# A nanobody against a putative transcriptional regulator from Nonomuraea

The site on this putative transcriptional regulator from Nonomuraea posed a problem of mixed chemistry. Its helices and loops set a few hydrophobic side chains among many acidic and basic ones, so a binder had to cover the nonpolar surface while accommodating both kinds of charge. All structures and binding changes described here were predicted by computation, and none was observed in an experiment.

Target sequence: MSSDQPEPVVPRWTFLTHHARVLLEIARDPEARVRDVAAGIGITERTVQTIVKDLHEAGYLTRERIGRRNHYKLNPDQHFRYPTEADMPVRRLIDMFAERDLHNSP

Starting nanobody (VHH): QVQLQESGGGLVQAGGSLRLSCAASGSFSYGYAMGWYRQAPGKQRELVAVIAYEVTKYADSVKGRFTISRDNAKNTVYLQMDSLRPEDTAVYYCNAYTPRYKEESYWGQGTQVTVSS

Computed backbone of the complex, before any changes:
Amino acid sequence: MSSDQPEPVVPRWTFLTHHARVLLEIARDPEARVRDVAAGIGITERTVQTIVKDLHEAGYLTRERIGRRNHYKLNPDQHFRYPTEADMPVRRLIDMFAERDLHNSP
Amino acid sequence: QVQLQESGGGLVQAGGSLRLSCAASGSFSYGYAMGWYRQAPGKQRELVAVIAYEVTKYADSVKGRFTISRDNAKNTVYLQMDSLRPEDTAVYYCNAYTPRYKEESYWGQGTQVTVSS
Repeated sequence: MSSDQPEPVVPRWTFLTHHARVLLEIARDPEARVRDVAAGIGITERTVQTIVKDLHEAGYLTRERIGRRNHYKLNPDQHFRYPTEADMPVRRLIDMFAERDLHNSP
Repeated sequence: QVQLQESGGGLVQAGGSLRLSCAASGSFSYGYAMGWYRQAPGKQRELVAVIAYEVTKYADSVKGRFTISRDNAKNTVYLQMDSLRPEDTAVYYCNAYTPRYKEESYWGQGTQVTVSS
């Protein structure tokens, strides 16, 4: 009787969108490669590029190429887009995960 | 490449104050965490303070006495050291890294802080 591996658990919903996840990955590495962002989140490179374009057009980041690397500059003072949180800057989201990174570092 | 240049170390009496500065240049940005480590003779290098975005973390031994801050326009991080004690004597190193790749951090050459009793 063969052993049945459980399907990977993919929740039906999560609190964060992939836009938030891409923003946060870039906050953790301003020179992130699209490939690495995609692998870290588990989405395609094409999807990451679409999201980066969306974030750029909405004013959350700019990108320039320096040598062989992208270099991102975040605008954390840009506010959330949906009306219920539009009075808050995305800096609040970035700081929440920066605190995790600083306090969970060995 | 990121280059870090410390300044502000020196000799000070116990109870006194010093302010260290670390200027970053090269391919540096606000997304880098920046901080201070120190190493006393015969001891391992230890964290003193780090700032990432607007979040700070301090070693317990310096809480309430030391304050880390940064000026993003100048790409400079500061360590204000008040109520200095002889045990704060060490070489202080500036450090910068992206939070994802802490192991690939950049270091300054160090600045000596000596606190006389």

Residues are numbered sequentially along each chain, without an antibody numbering scheme. Every mutation was in the binder, and each step was made on the current lead, initially the starting nanobody.

## CDR1 and CDR3 at the target's acidic loop

The first step was Y32F/R100K. Binder Y32 only grazed target E31, while binder R100 formed a salt bridge with target E25, shared a backbone hydrogen bond with R28 and lay against R28 and D29. With this pair, the binder was predicted to hold the target far less firmly. No reliable bound arrangement emerged, and this step alone could not separate the two mutations.

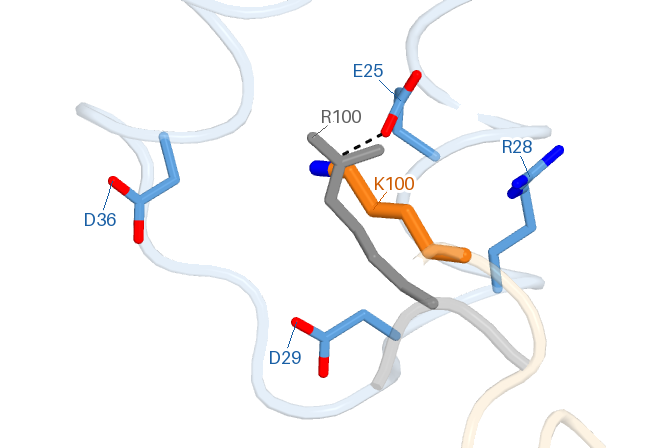
The R100K site, with the old side chain in gray, the new one in orange and target E25, R28, D29 and D36 in blue. Throughout, dashed lines are the polar contacts of just the one model drawn; some don't hold up in repeat predictions, and the text doesn't count them.

R100K was then made alone, changing the partner of target E25. It made for an essentially unchanged binder in the prediction and was not kept. Lysine reproduced the arginine's contacts, suggesting that either cation served and that the preceding loss involved Y32F.

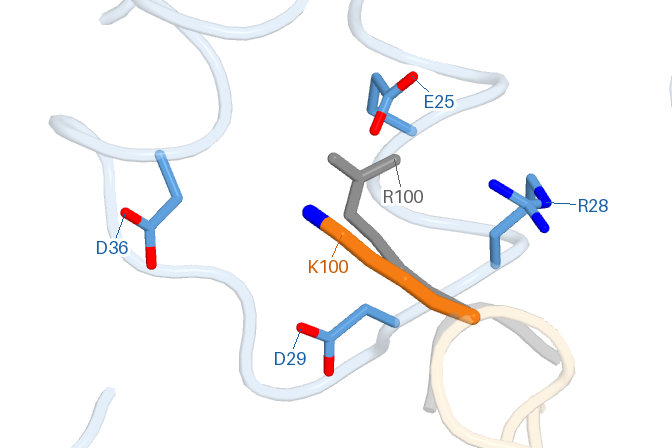
R100K beside target E25, R28, D29 and D36.

T98D put an acid in place of a CDR3 threonine that rested on target P30. If tested, it was expected to come out far behind the current lead. The binder could not be placed with confidence, plausibly because target D29 and E31 repelled the added negative charge.

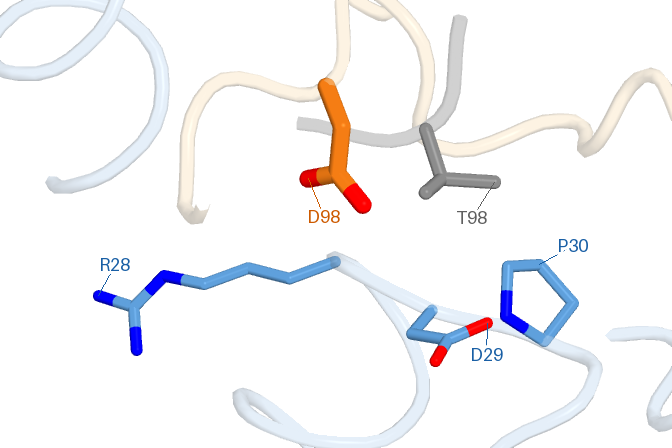
T98D with target R28, D29 and P30.

Y32A removed the CDR1 ring that brushed target E31. With alanine there, the modelled binder held the target much less firmly. It had no dependable pose, a larger effect than the tyrosine's light contact could explain.

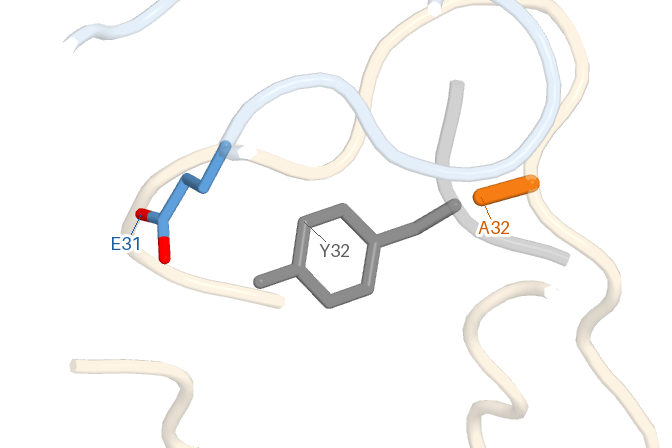
Y32A near target E31.

## CDR2 and the neighboring loops around the target's helices

Y53F deleted the hydroxyl of a CDR2 tyrosine that hydrogen-bonded to the backbone of target A27 and packed against A27 and I94. This made for a far worse predicted binder, with no convincing complex. Since phenylalanine retained the ring, the hydroxyl's bond was probably an important anchor.

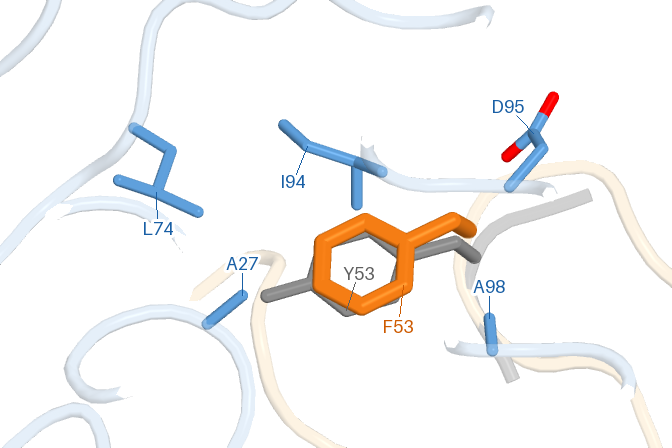
Y53F among target A27, L74, I94, D95 and A98.

Y32W/K102R changed two lightly engaged binder residues: Y32 near target E31, and K102 near target S105 and P106. In a test, the pair was expected to fall well behind the current lead. Its placement was too uncertain to interpret, although the loss resembled those of the other variants lacking Y32.

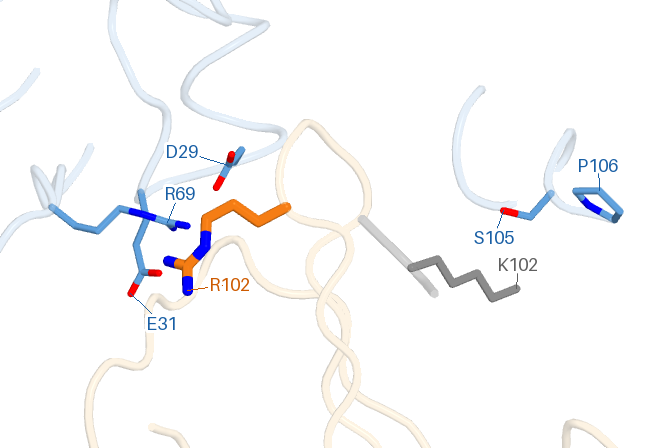
K102R, with the variant laid onto the earlier design's pose, near target D29, E31, R69, S105 and P106.

E54K reversed a charge in CDR2. The glutamate had lain against target R91 and D95, forming a salt bridge with R91 and a hydrogen bond from its own backbone to D95. With lysine, the computed hold on the target was far weaker, and no credible pose remained. A long cationic side chain may have been hard to accommodate beside R91.

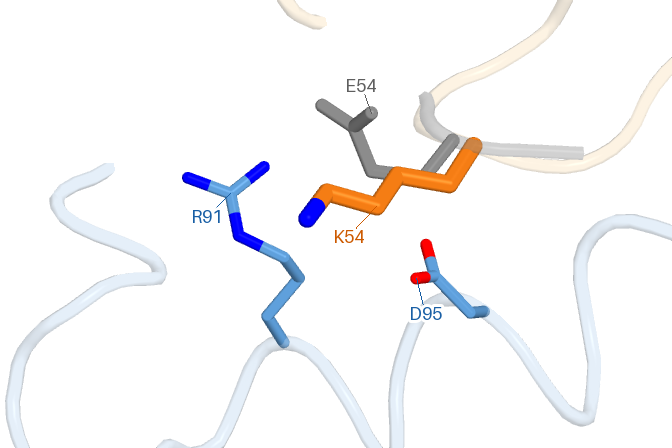
E54K beside target R91 and D95.

V55Y enlarged a valine nestled against target D95, E99 and L102. By prediction, it made for a much poorer binder. The bound geometry was unresolved, but a tyrosine ring was probably too large for that spot on the helix.

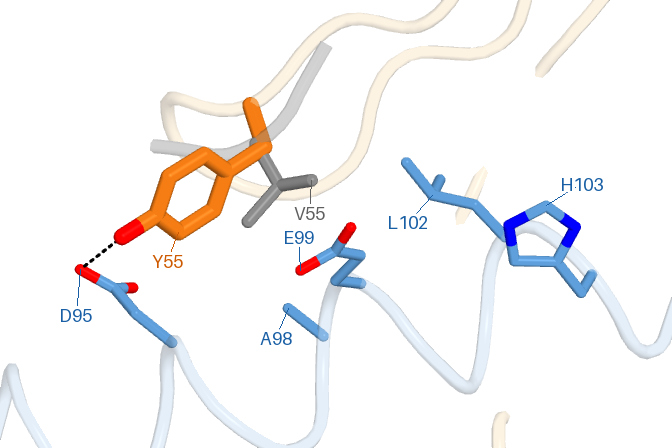
V55Y with target D95, A98, E99, L102 and H103.

E54F replaced the glutamate paired with target R91 by an aromatic residue. If tested, it was expected to trail the current lead by a wide margin. No trustworthy complex emerged. Together with E54K, this suggested that bulky replacements fitted poorly beside target R91 and D95.

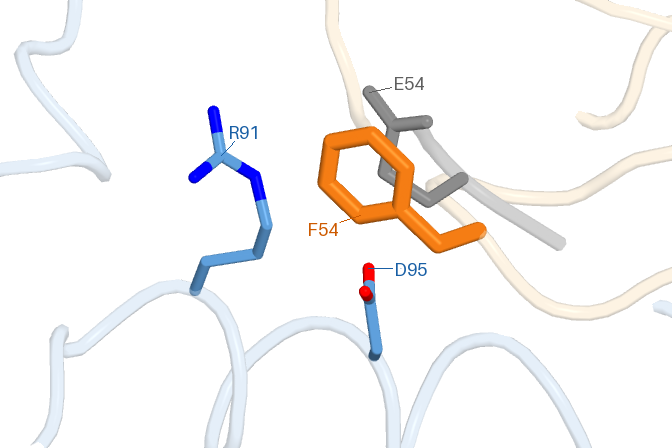
E54F beside target R91 and D95.

T56S/Y97I altered binder T56, which skimmed target L102 and H103, and binder Y97, which just reached L102. With both mutations, the binder was predicted to grip far less firmly and could not be positioned reliably. Such marginal contacts did not explain the loss, and neither mutation was tried alone. The starting nanobody remained the current lead.

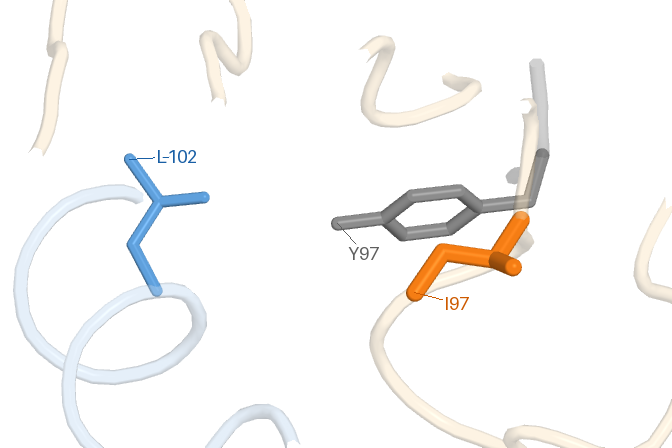
Y97I near target L102.

## CDR3 and CDR1 around target R28, P30 and the C-terminus

P99L replaced a CDR3 proline that leaned on target R28. It made for a better predicted binder and became the current lead. The leucine formed a backbone-to-backbone hydrogen bond with R28 and packed against target A98 and D101. Unlike proline, leucine has a backbone NH to donate and more freedom to rotate, so the gain may have come from the main chain as well as the added packing.

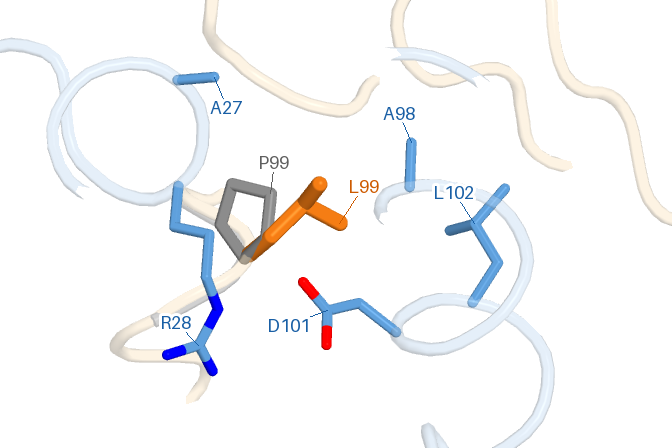
P99L among target A27, R28, A98, D101 and L102.

G31N/K102R came next, on the P99L background. Binder G31 had scarcely touched target A27 and P30, and binder K102 now rested on target S105. The pair was expected to test behind the current lead. N31 hydrogen-bonded to the backbone of target I26 and met P30 and L74, while R102 bonded to target S105 and the backbone of D101. Elsewhere, binder Y30 and E54 lost their bonds to target R91, and binder K57 lost its bond to the S105 backbone. Those losses may have offset the gains.

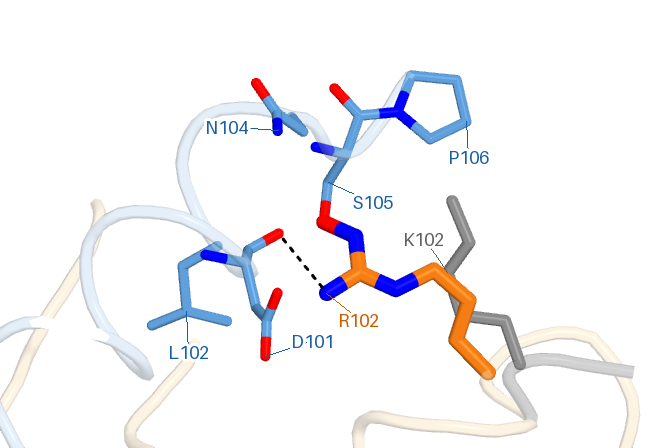
K102R with target D101, L102, N104, S105 and P106.

G31N alone added a side chain at the glycine near target A27 and P30. With it, the modelled binder held the target less firmly. The asparagine made the same contacts as before, and binder S27 gained one with target I66, so the contacts did not explain the decline. Strain in CDR1, or the cost of stripping water from the amide, could have contributed.

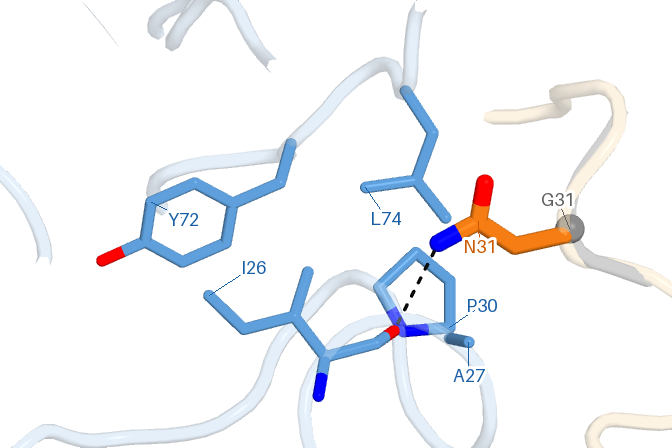
G31N among target I26, A27, P30, Y72 and L74.

K102R alone exchanged the lysine lying on target S105. It made for a binder of about the same predicted strength and was not adopted. Arginine added a hydrogen bond to S105, but binder Y30 and E54 again lost their bonds to target R91, apparently an even trade. This pointed to G31N as the main liability in the pair.

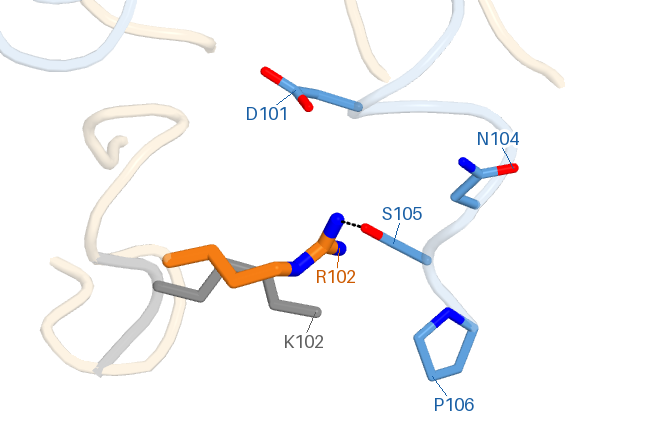
K102R beside target D101, N104, S105 and P106.

G31S placed a smaller polar residue at the glycine bordering target A27 and P30. If tested, it was expected to come out level with the current lead, which therefore kept its glycine. Serine settled against P30, suggesting room for a small side chain but little reward for one.

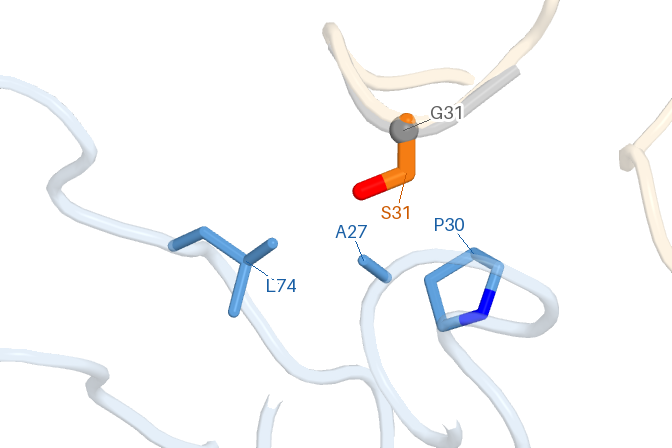
G31S with target A27, P30 and L74.

## The charged flanks of the site

E54S/T98K changed both the binder glutamate bridging to target R91 and the threonine resting on target P30. With this pair, the binder was predicted to hold the target more firmly, and it became the current lead, retaining P99L. S54 gave up the salt bridge but kept the backbone hydrogen bond to target D95 and added one from its side chain. K98 formed salt bridges with target D29 and E31, while binder K57 lost its bond to the backbone of target S105. A cation plausibly suited the acidic loop, consistent with T98D, and serine may have fitted where lysine and phenylalanine had not. Neither mutation was isolated, so the credit belonged to the pair.

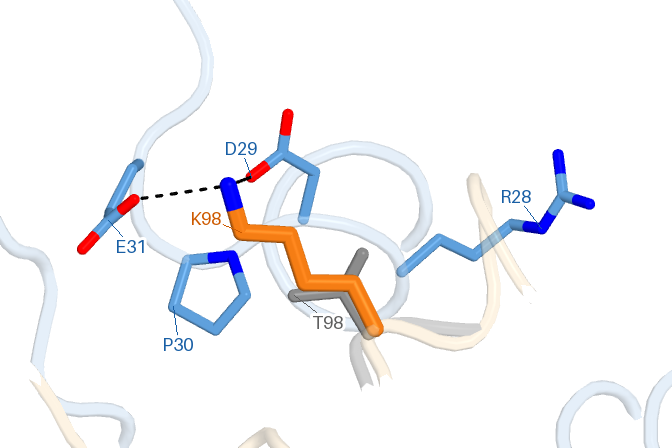
T98K with target R28, D29, P30 and E31.

Y30R/G31N altered adjacent CDR1 residues. Binder Y30 by then only brushed target P76, and G31 lightly touched target A27 and P30. The pair made for a worse computed binder and was dropped. R30 hydrogen-bonded to the backbone of target L74 but sat close to the positive K73, while N31 lay on P30. Charge repulsion may have contributed, although G31N had already been unfavorable by itself.

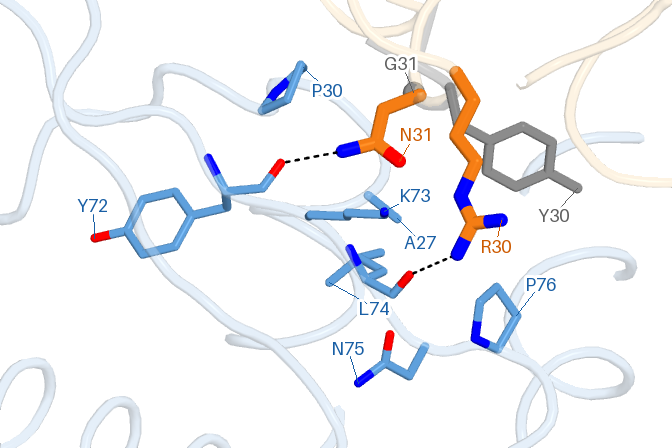
Y30R and G31N near target A27, P30, K73, L74 and P76.

## The interface as a whole

The best design carried E54S/T98K/P99L. It was predicted to bind far better than the starting nanobody, with moderate confidence in the modelled interface.

Final sequence: QVQLQESGGGLVQAGGSLRLSCAASGSFSYGYAMGWYRQAPGKQRELVAVIAYSVTKYADSVKGRFTISRDNAKNTVYLQMDSLRPEDTAVYYCNAYKLRYKEESYWGQGTQVTVSS

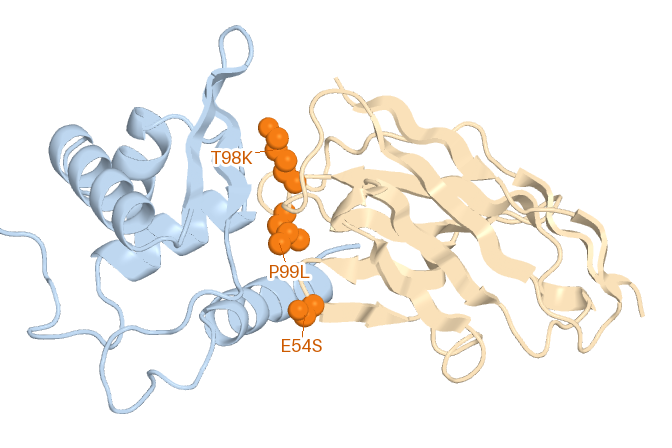
The final complex, with the target in pale blue, the binder in pale orange and the side chains changed by E54S/T98K/P99L as orange spheres.

In CDR3, the predictions favored positive charge facing the target's acids: lysine at binder position 98 for target D29 and E31, and arginine or lysine at 100 for target E25. Between them, they preferred leucine to proline at 99, with its backbone bonded to target R28 and its side chain near A98 and D101.

In CDR2, they favored tyrosine at 53, with its hydroxyl on the backbone of target A27, and a compact valine at 55, which joined binder V50 and A52 around target L102. A small hydrogen-bonding serine at 54 suited target D95, at least alongside K98. In CDR1, they favored glycine or serine at 31 and tyrosine at 32, despite its slight contact.

The predictions argued against an acid at binder position 98, bulky replacements at 54 or 55, asparagine at 31 and the T56S/Y97I pair. An added hydrogen bond was not enough to signal better predicted binding, and a light contact did not make a residue safe to replace.